# Design review: a minibinder for a Bdellovibrionales DUF4878 domain-containing protein

Target, a DUF4878 domain-containing protein from a Bdellovibrionales bacterium (possibly a single domain of it): MKTKIVVLTLVLFLGSSCNRFSVTHKGKAPDEVVKSFVELSATSKDLSDRRRLADFCAGELRRAFERMTDEAFKLSYTTSQLNIKEFSVVSSAIVERQATVRYRVVVENGTGTDPTLEINEREVELTENRGAWFLENIRPYGSDQIAFTHGMIF

Starting binder, 93 residues: DPMLEEAKRLADEIIEKQKLSKKAAEFVRRIVEGQAGTIDVKESDEQLGELIEELAKHPKNDEDKKLNYRFLRLLDQYWLREWKKAQERKRQQ

Predicted starting complex, target first:
Amino acid sequence: MKTKIVVLTLVLFLGSSCNRFSVTHKGKAPDEVVKSFVELSATSKDLSDRRRLADFCAGELRRAFERMTDEAFKLSYTTSQLNIKEFSVVSSAIVERQATVRYRVVVENGTGTDPTLEINEREVELTENRGAWFLENIRPYGSDQIAFTHGMIF
Amino acid sequence: DPMLEEAKRLADEIIEKQKLSKKAAEFVRRIVEGQAGTIDVKESDEQLGELIEELAKHPKNDEDKKLNYRFLRLLDQYWLREWKKAQERKRQQ
């Protein structure tokens, strides 16, 4: 009597997705992407975070991160002792593949002798690409002009 | 106005210690002299980027880096405050 043993080959897909997909937050709403960007910018520790920040961005904002020198990024993003105390979305609107998010963030700035509170109110323009939202511009809330702060984003 | 007084004091210190270019020093002085609303927003952002690059190049210890960062945060907050006041005055006309 011959017993045939069927060998089940379990193929484990060890999908090594790059960290960029987790940072870009595919499938996230525009306001969720903005929050993640602000949190990363406030907690940046070294030069590798510049690419992570740039991967949230498109257009002129992405180019600003890419043109920034290593020294400027380190001064602007890795020197900070910012602690986010509050993040609130004032409004979020989507029209086709464009979005506008208005937010308010309260940060504690521990640089110097006494901590201070900073309140930043910004308006973000985003574009959708392949199921992910990307920041294209950040400007002062209530502005009638497009602007972004080179190197001092949040 | 305590924010303005601190901004002016730090501006004088930073211009001298970091040996800012004439262009960067003029930009800083225009801001702390209350002229933020007279500068186009895109121009202001470009000049701030150039200022950051200048402050990042100079020989620094950790104290100077923290001073330069503190100054940049203060300058940006003061600029934004004065720019918003200028926009509000335009709306009320």

Helices 3 and 4 of the binder cover a site built from a helical stretch of the target around Ala72 and Leu75, strand residues including Glu118, Arg122 and Pro140, and a loop running through Gln145 to Met152. All structures and binding outcomes here come from computation, and none from experiment. Each variant is compared with the parent, the best design up to that point.

## 1. D45Q/G49L/A56L

With D45Q/G49L/A56L, predicted affinity decreases sharply. In the parent, binder Asp45 lies against target Phe148 and hydrogen-bonds to the Thr149 backbone, Gly49 grazes target His150, and Ala56 meets target Glu71, Ala72 and Leu75. All three replacements add bulk to helix 3, so crowding is plausible, but the variant cannot be placed reliably enough to tell.

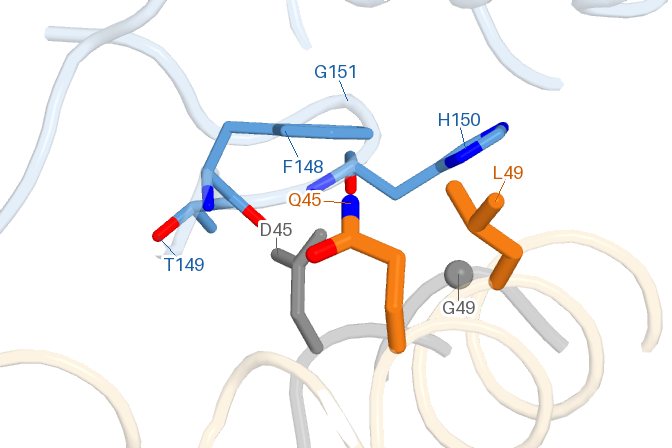
D45Q and G49L, laid onto the parent's pose near target Phe148 to Gly151, with old side chains gray, new ones orange and target residues blue. Throughout, dashed lines are the polar contacts of just the one model drawn; the text goes by what most predictions agree on, which may be fewer bonds.

## 2. I39T/S44Y/K65W

I39T/S44Y/K65W is predicted to strengthen binding. Binder positions 39 and 44 make no lasting contact before or after. On helix 4, Lys65 only brushes target Leu75 and Thr79, whereas Trp65 rests on target Lys74 and Leu75. A broad ring covering these aliphatic side chains is the likeliest explanation, although the tryptophan is not tested alone. All three replacements are carried forward.

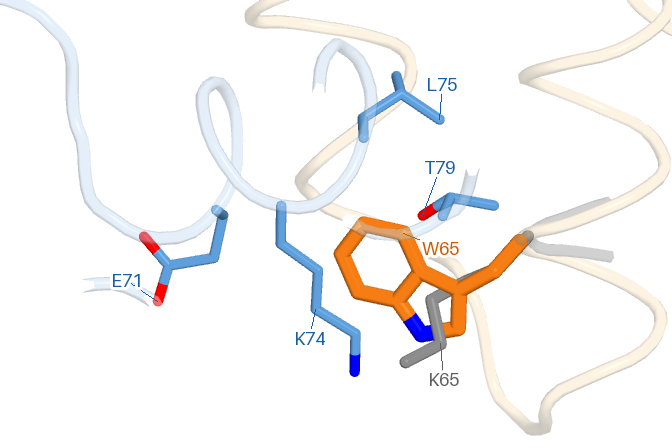
K65W beside target Glu71, Lys74, Leu75 and Thr79.

## 3. K66M

K66M leaves predicted affinity essentially unchanged. Binder Lys66 leans on target Thr111, and methionine keeps that contact while also reaching target Thr79. Neither the charge nor the extra contact appears to matter much, and the parent stays.

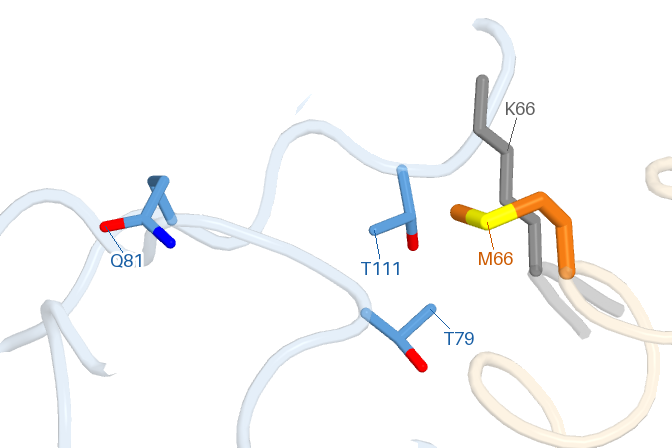
K66M with target Thr79, Gln81 and Thr111.

## 4. Y69N

Predicted affinity increases with Y69N. Binder Tyr69 spreads over target Leu75, Thr79, Ser80, Thr111 and Met152. The smaller asparagine still touches both threonines and adds hydrogen bonds to the Leu75 backbone and Ser80, which suggests that this spot rewards a well-placed polar group more than bulk. Binder Lys66, Arg70 and Arg73 also gain contacts, with target Gly112, Thr113 and Leu82 respectively. This variant becomes the parent.

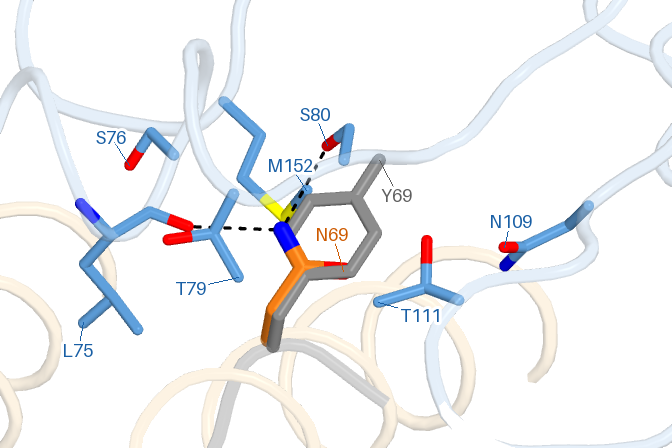
Y69N among target Leu75, Ser76, Thr79, Ser80, Thr111 and Met152.

## 5. A56L

On its own, A56L is expected to hurt. Binder Ala56 sits against target Glu71 and Leu75, and leucine reaches Ala72 as well. Binder Ile52, however, trades target Ala72 for Leu75, and Asp40 loses its hydrogen bond to target Gln145. The larger side chain probably disturbs the seating of helix 3, which may also have contributed in variant 1. Alanine is retained.

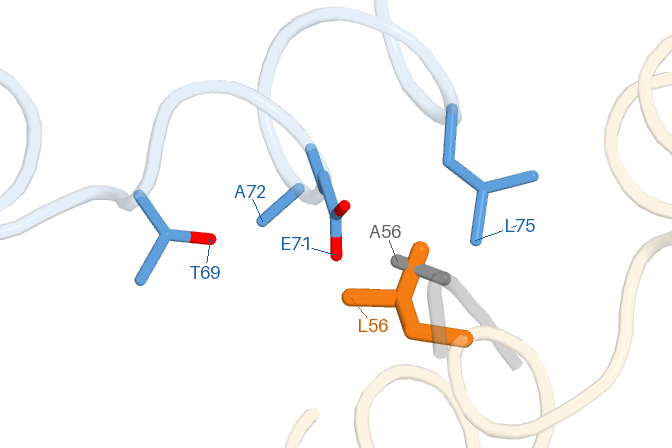
A56L facing target Thr69, Glu71, Ala72 and Leu75.

## 6. R73N

R73N is predicted to weaken binding. Binder Arg73 on helix 4 contacts target Leu82 and Met152 and forms a salt bridge with Glu118. Asparagine, short and neutral, keeps only Leu82, and binder Asn69 loses its bond to target Ser80. Arginine's combination of reach and charge seems important here, and it stays.

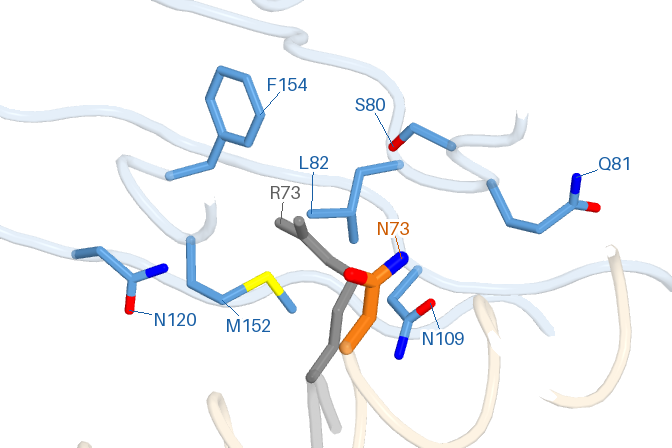
R73N near target Ser80, Leu82, Asn109 and Met152.

## 7. A24D/L48M/W79F

A24D/L48M/W79F scores about level with the parent and is not adopted. Binder position 24, on helix 2, has no lasting target contact in either form. Leu48 touches target Gly151 and Trp79 touches target Pro140, but neither replacement holds on to its partner. These contacts appear to contribute little.

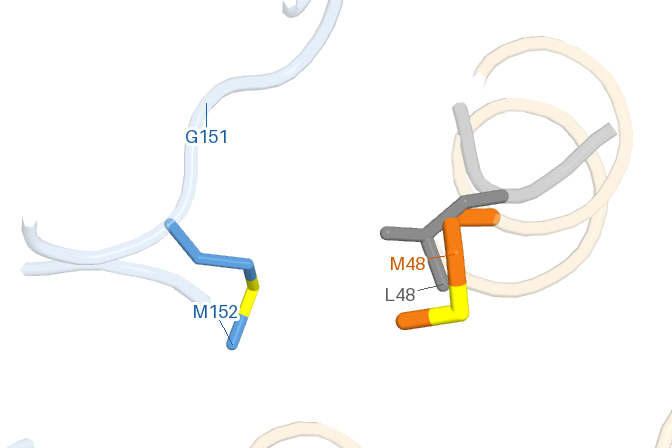
L48M next to target Gly151 and Met152.

## 8. E53R/L72R/R73I

Predicted affinity is far lower for E53R/L72R/R73I, so the parent stands. At binder position 53, arginine drops glutamate's hydrogen bond to target Thr69. At 72, it exchanges leucine's hydrophobic contact with target Leu75 for a bond to the His150 backbone. Binder Ile73 keeps only target Leu82, without the Glu118 salt bridge. That loss echoes R73N, though any of the three may contribute.

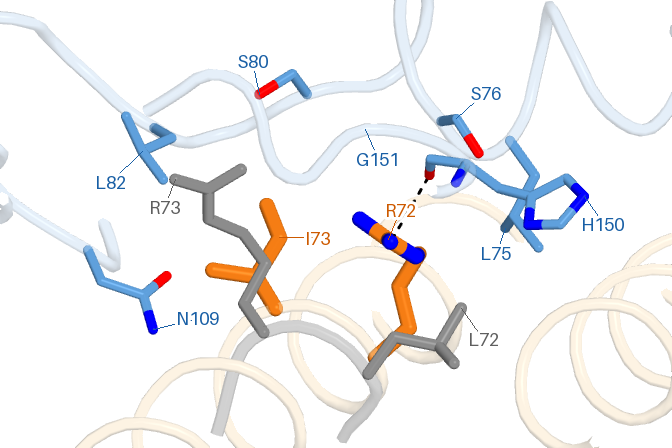
R73I and L72R with target Leu75, Leu82 and His150.

## 9. Q77R/L80F/W83Q

Q77R/L80F/W83Q makes no appreciable difference to predicted binding. Binder Arg77 still touches target Glu118 but lacks glutamine's hydrogen bonds to Asn120 and the Ile119 backbone. Phe80 extends leucine's contact with target Pro140 to Arg122 and Arg139, while Gln83 retains only Pro140 from the target loop stretch that tryptophan covers through Ser143. Gains and losses may cancel, or all may be small. None is kept.

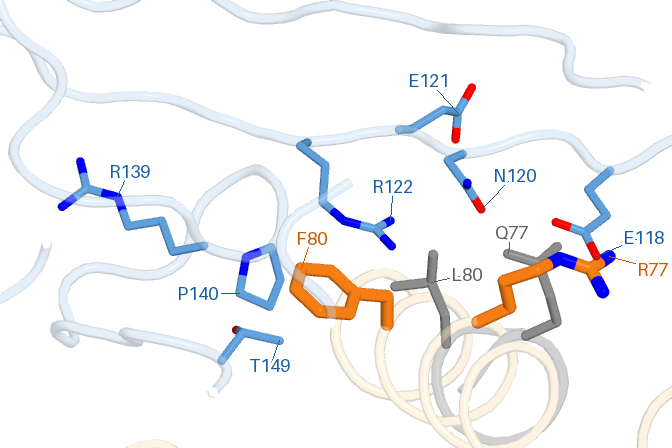
L80F and Q77R beside target Glu118, Asn120, Arg122, Arg139 and Pro140.

## 10. D45G/L55M/Q77R

Predicted affinity holds steady with D45G/L55M/Q77R, and the parent is unchanged. Binder Asp45 hydrogen-bonds along the target backbone from Phe148 to Gly151, whereas glycine merely skims that loop. Met55, like leucine, hardly reaches target Leu75, and Arg77 again gives up glutamine's hydrogen bonds. Binder Glu53 gains contacts with target Thr69 and Ala72, which might offset the losses.

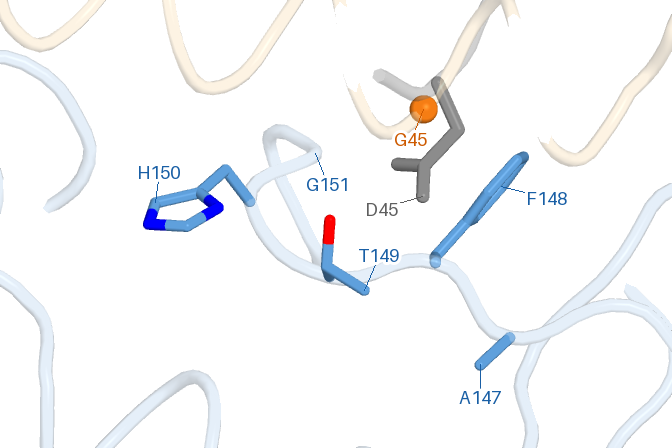
D45G against the target loop from Ala147 to Gly151.

## 11. D45S

D45S alone is also neutral by the score. Binder Ser45 makes only glancing contact with the target loop and none of aspartate's hydrogen bonds, while Glu53 gains the same contacts as in variant 10. Either the aspartate network is worth less than it looks, perhaps because burying a carboxylate is costly, or helix 3 compensates. Asp45 remains.

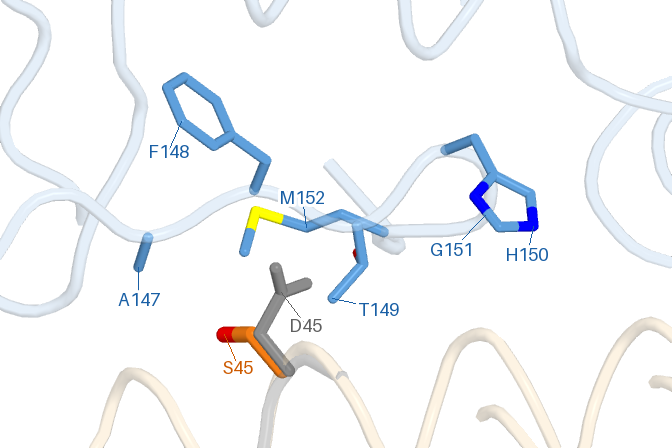
D45S alongside target Ala147 to Met152.

## 12. Q77R

Taken singly, Q77R neither raises nor lowers predicted affinity noticeably. Binder Arg77 lies against target Glu118 without forming a salt bridge, glutamine's bonds to target Ile119 and Asn120 disappear, and binder Arg73 loses its packing against Glu118. A second positive charge near this glutamate seems to offer no net benefit, and Gln77 stays.

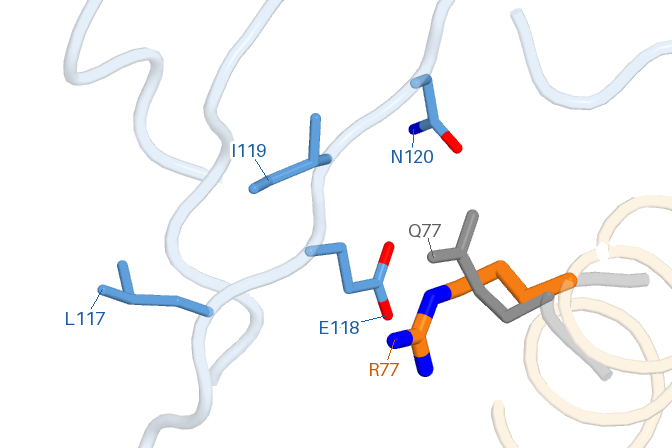
Q77R over target Leu117, Glu118, Ile119 and Asn120.

## 13. D40P/K66N/N69H

For D40P/K66N/N69H, predicted affinity is comparable to that of the parent, which is retained. Proline in the binder loop removes Asp40's hydrogen bond to target Gln145, and Asn66 touches target Thr111 and Gly112 just as lysine does. Binder His69 loses the bond to target Ser80 but preserves the one to the Leu75 backbone, and adds contact with Ser76 and Met152. That backbone bond may be what makes histidine tolerable.

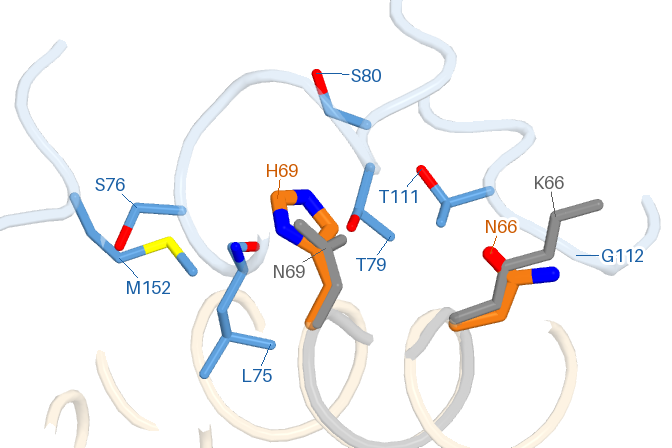
N69H and K66N with target Leu75, Ser80, Thr111 and Gly112.

## 14. L55M

L55M has no clear effect on predicted binding and is not carried forward. Either side chain at this helix 3 position only grazes target Leu75. Binder Glu53 again gains contacts with target Thr69 and Ala72, with no evident benefit.

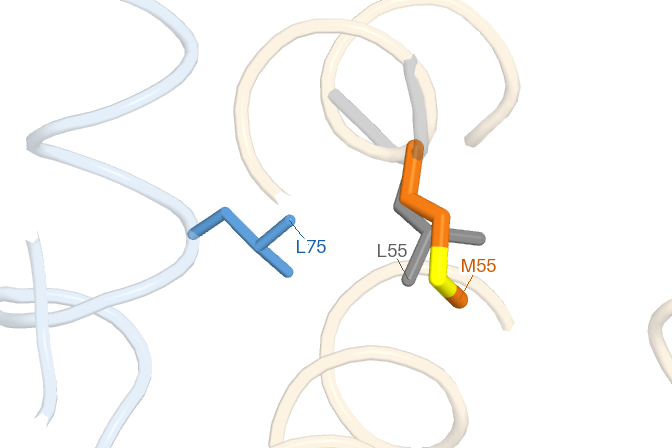
L55M near target Leu75.

## 15. N69L

N69L is inferior to the parent by the score. Leucine is close to asparagine in size and touches target Leu75, Thr79 and Ser80, but its side chain cannot hydrogen-bond. Binder Lys66 and Arg70 also lose target Gly112 and Thr113. Asparagine's advantage over tyrosine therefore seems to involve polarity as well as size, and Asn69 stays.

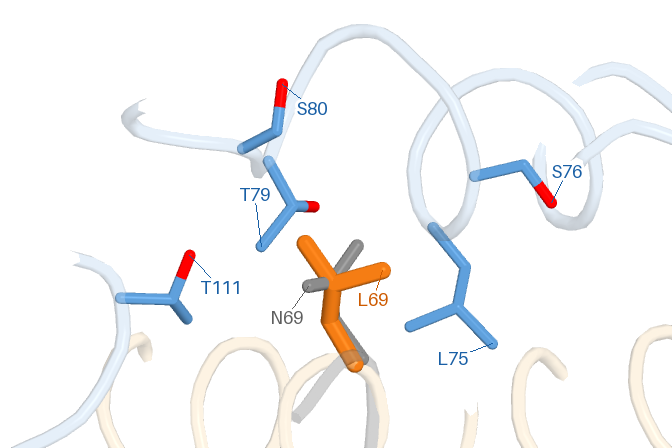
N69L among target Leu75, Ser76, Thr79, Ser80 and Thr111.

## 16. A56L/R73F/W83M

A56L/R73F/W83M is expected to hurt substantially and is set aside. Binder Leu56, already unfavorable alone, touches the same target residues as alanine. Phe73 keeps arginine's neighbors and adds target Asn109, but cannot form the Glu118 salt bridge. Met83 leaves the target stretch from Pro140 to Ser143 and just brushes Ile146. The whole binder shifts, so the loss cannot be assigned to one replacement.

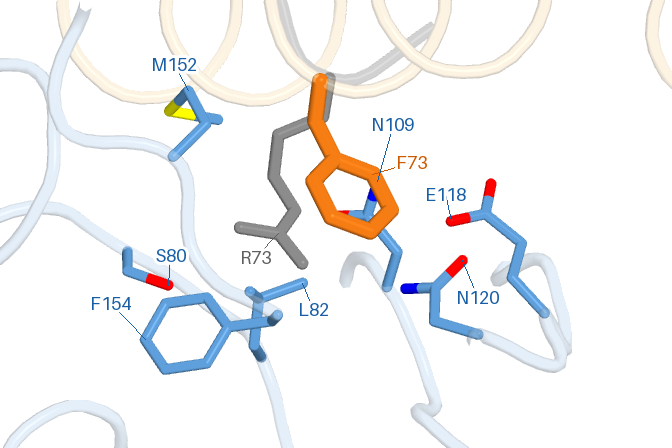
R73F surrounded by target Leu82, Asn109, Glu118 and Met152.

## 17. V41A/K42H/D76R

Predicted affinity decreases with V41A/K42H/D76R, and the parent remains. Binder Ala41 touches target Ile146 in place of valine's contact with Pro140 and backbone bond to Gln145. His42 loses lysine's marginal contacts. On helix 4, binder Asp76 forms a salt bridge with target Arg122, whereas Arg76 brings a like charge close to it. Repulsion plausibly outweighs the new bonds to the target backbone at Met152 and Phe154, though D76R is not isolated.

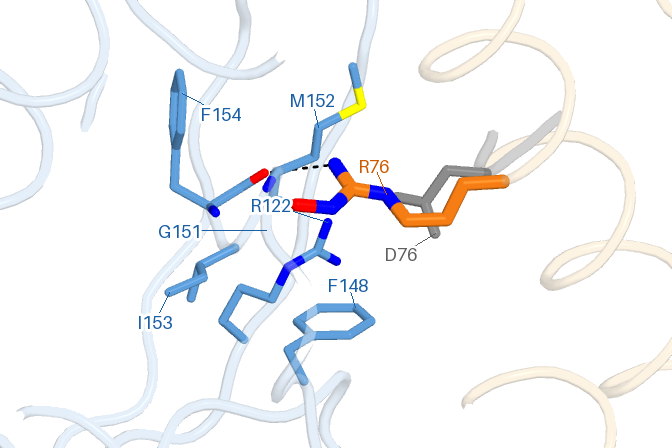
D76R near target Arg122, Phe148, Met152 and Phe154.

## 18. K66R/L72Y/R73M

K66R/L72Y/R73M is predicted to weaken binding greatly and is not kept. Binder Arg66 holds target Thr111 but loses Gly112. Tyr72 preserves leucine's contact with target Leu75 and adds hydrogen bonds to Ser76. Met73 makes only faint contacts and no salt bridge to target Glu118. That loss fits the other replacements at binder position 73, although tyrosine's bulk may also count.

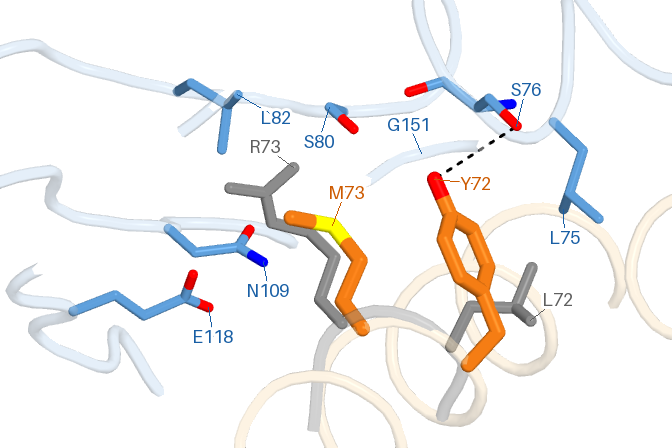
R73M and L72Y with target Leu75, Ser76, Leu82 and Glu118.

## The best design

Variant 4 is the best overall, carrying I39T/S44Y/K65W/Y69N. Its predicted affinity is much higher than that of the starting binder, and its interface is modelled with confidence.

Final sequence: DPMLEEAKRLADEIIEKQKLSKKAAEFVRRIVEGQAGTTDVKEYDEQLGELIEELAKHPKNDEDWKLNNRFLRLLDQYWLREWKKAQERKRQQ

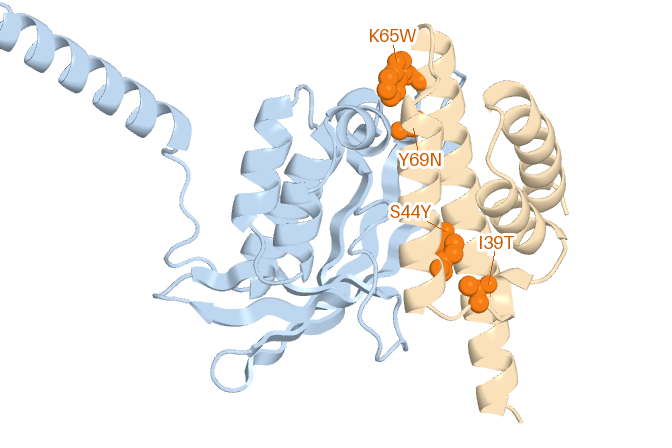
The final complex, with the target pale blue, the binder pale orange and the side chains that differ from the start as orange spheres.

## What this target wants

The predictions favor a binder anchored through helix 4. Binder position 69 does best with a compact polar side chain that bonds to the backbone of target Leu75: asparagine beats tyrosine and leucine, and histidine is tolerated alongside other changes. Position 73 calls for arginine, paired with target Glu118. Every variant lacking it has lower predicted affinity, though only asparagine is tested alone.

On evidence from combined replacements, the predictions also favor tryptophan at binder position 65 over target Lys74 and Leu75, leucine at 72 against target Leu75, and aspartate at 76 opposite target Arg122. On helix 3, position 56 is best kept small.

Binder positions 55, 66 and 77 accept the replacements tried, and position 45 can shrink despite its hydrogen bonds. The changes to avoid are added bulk at 56, a nonpolar side chain at 69, loss of the charge at 73 and, probably, a positive charge facing target Arg122.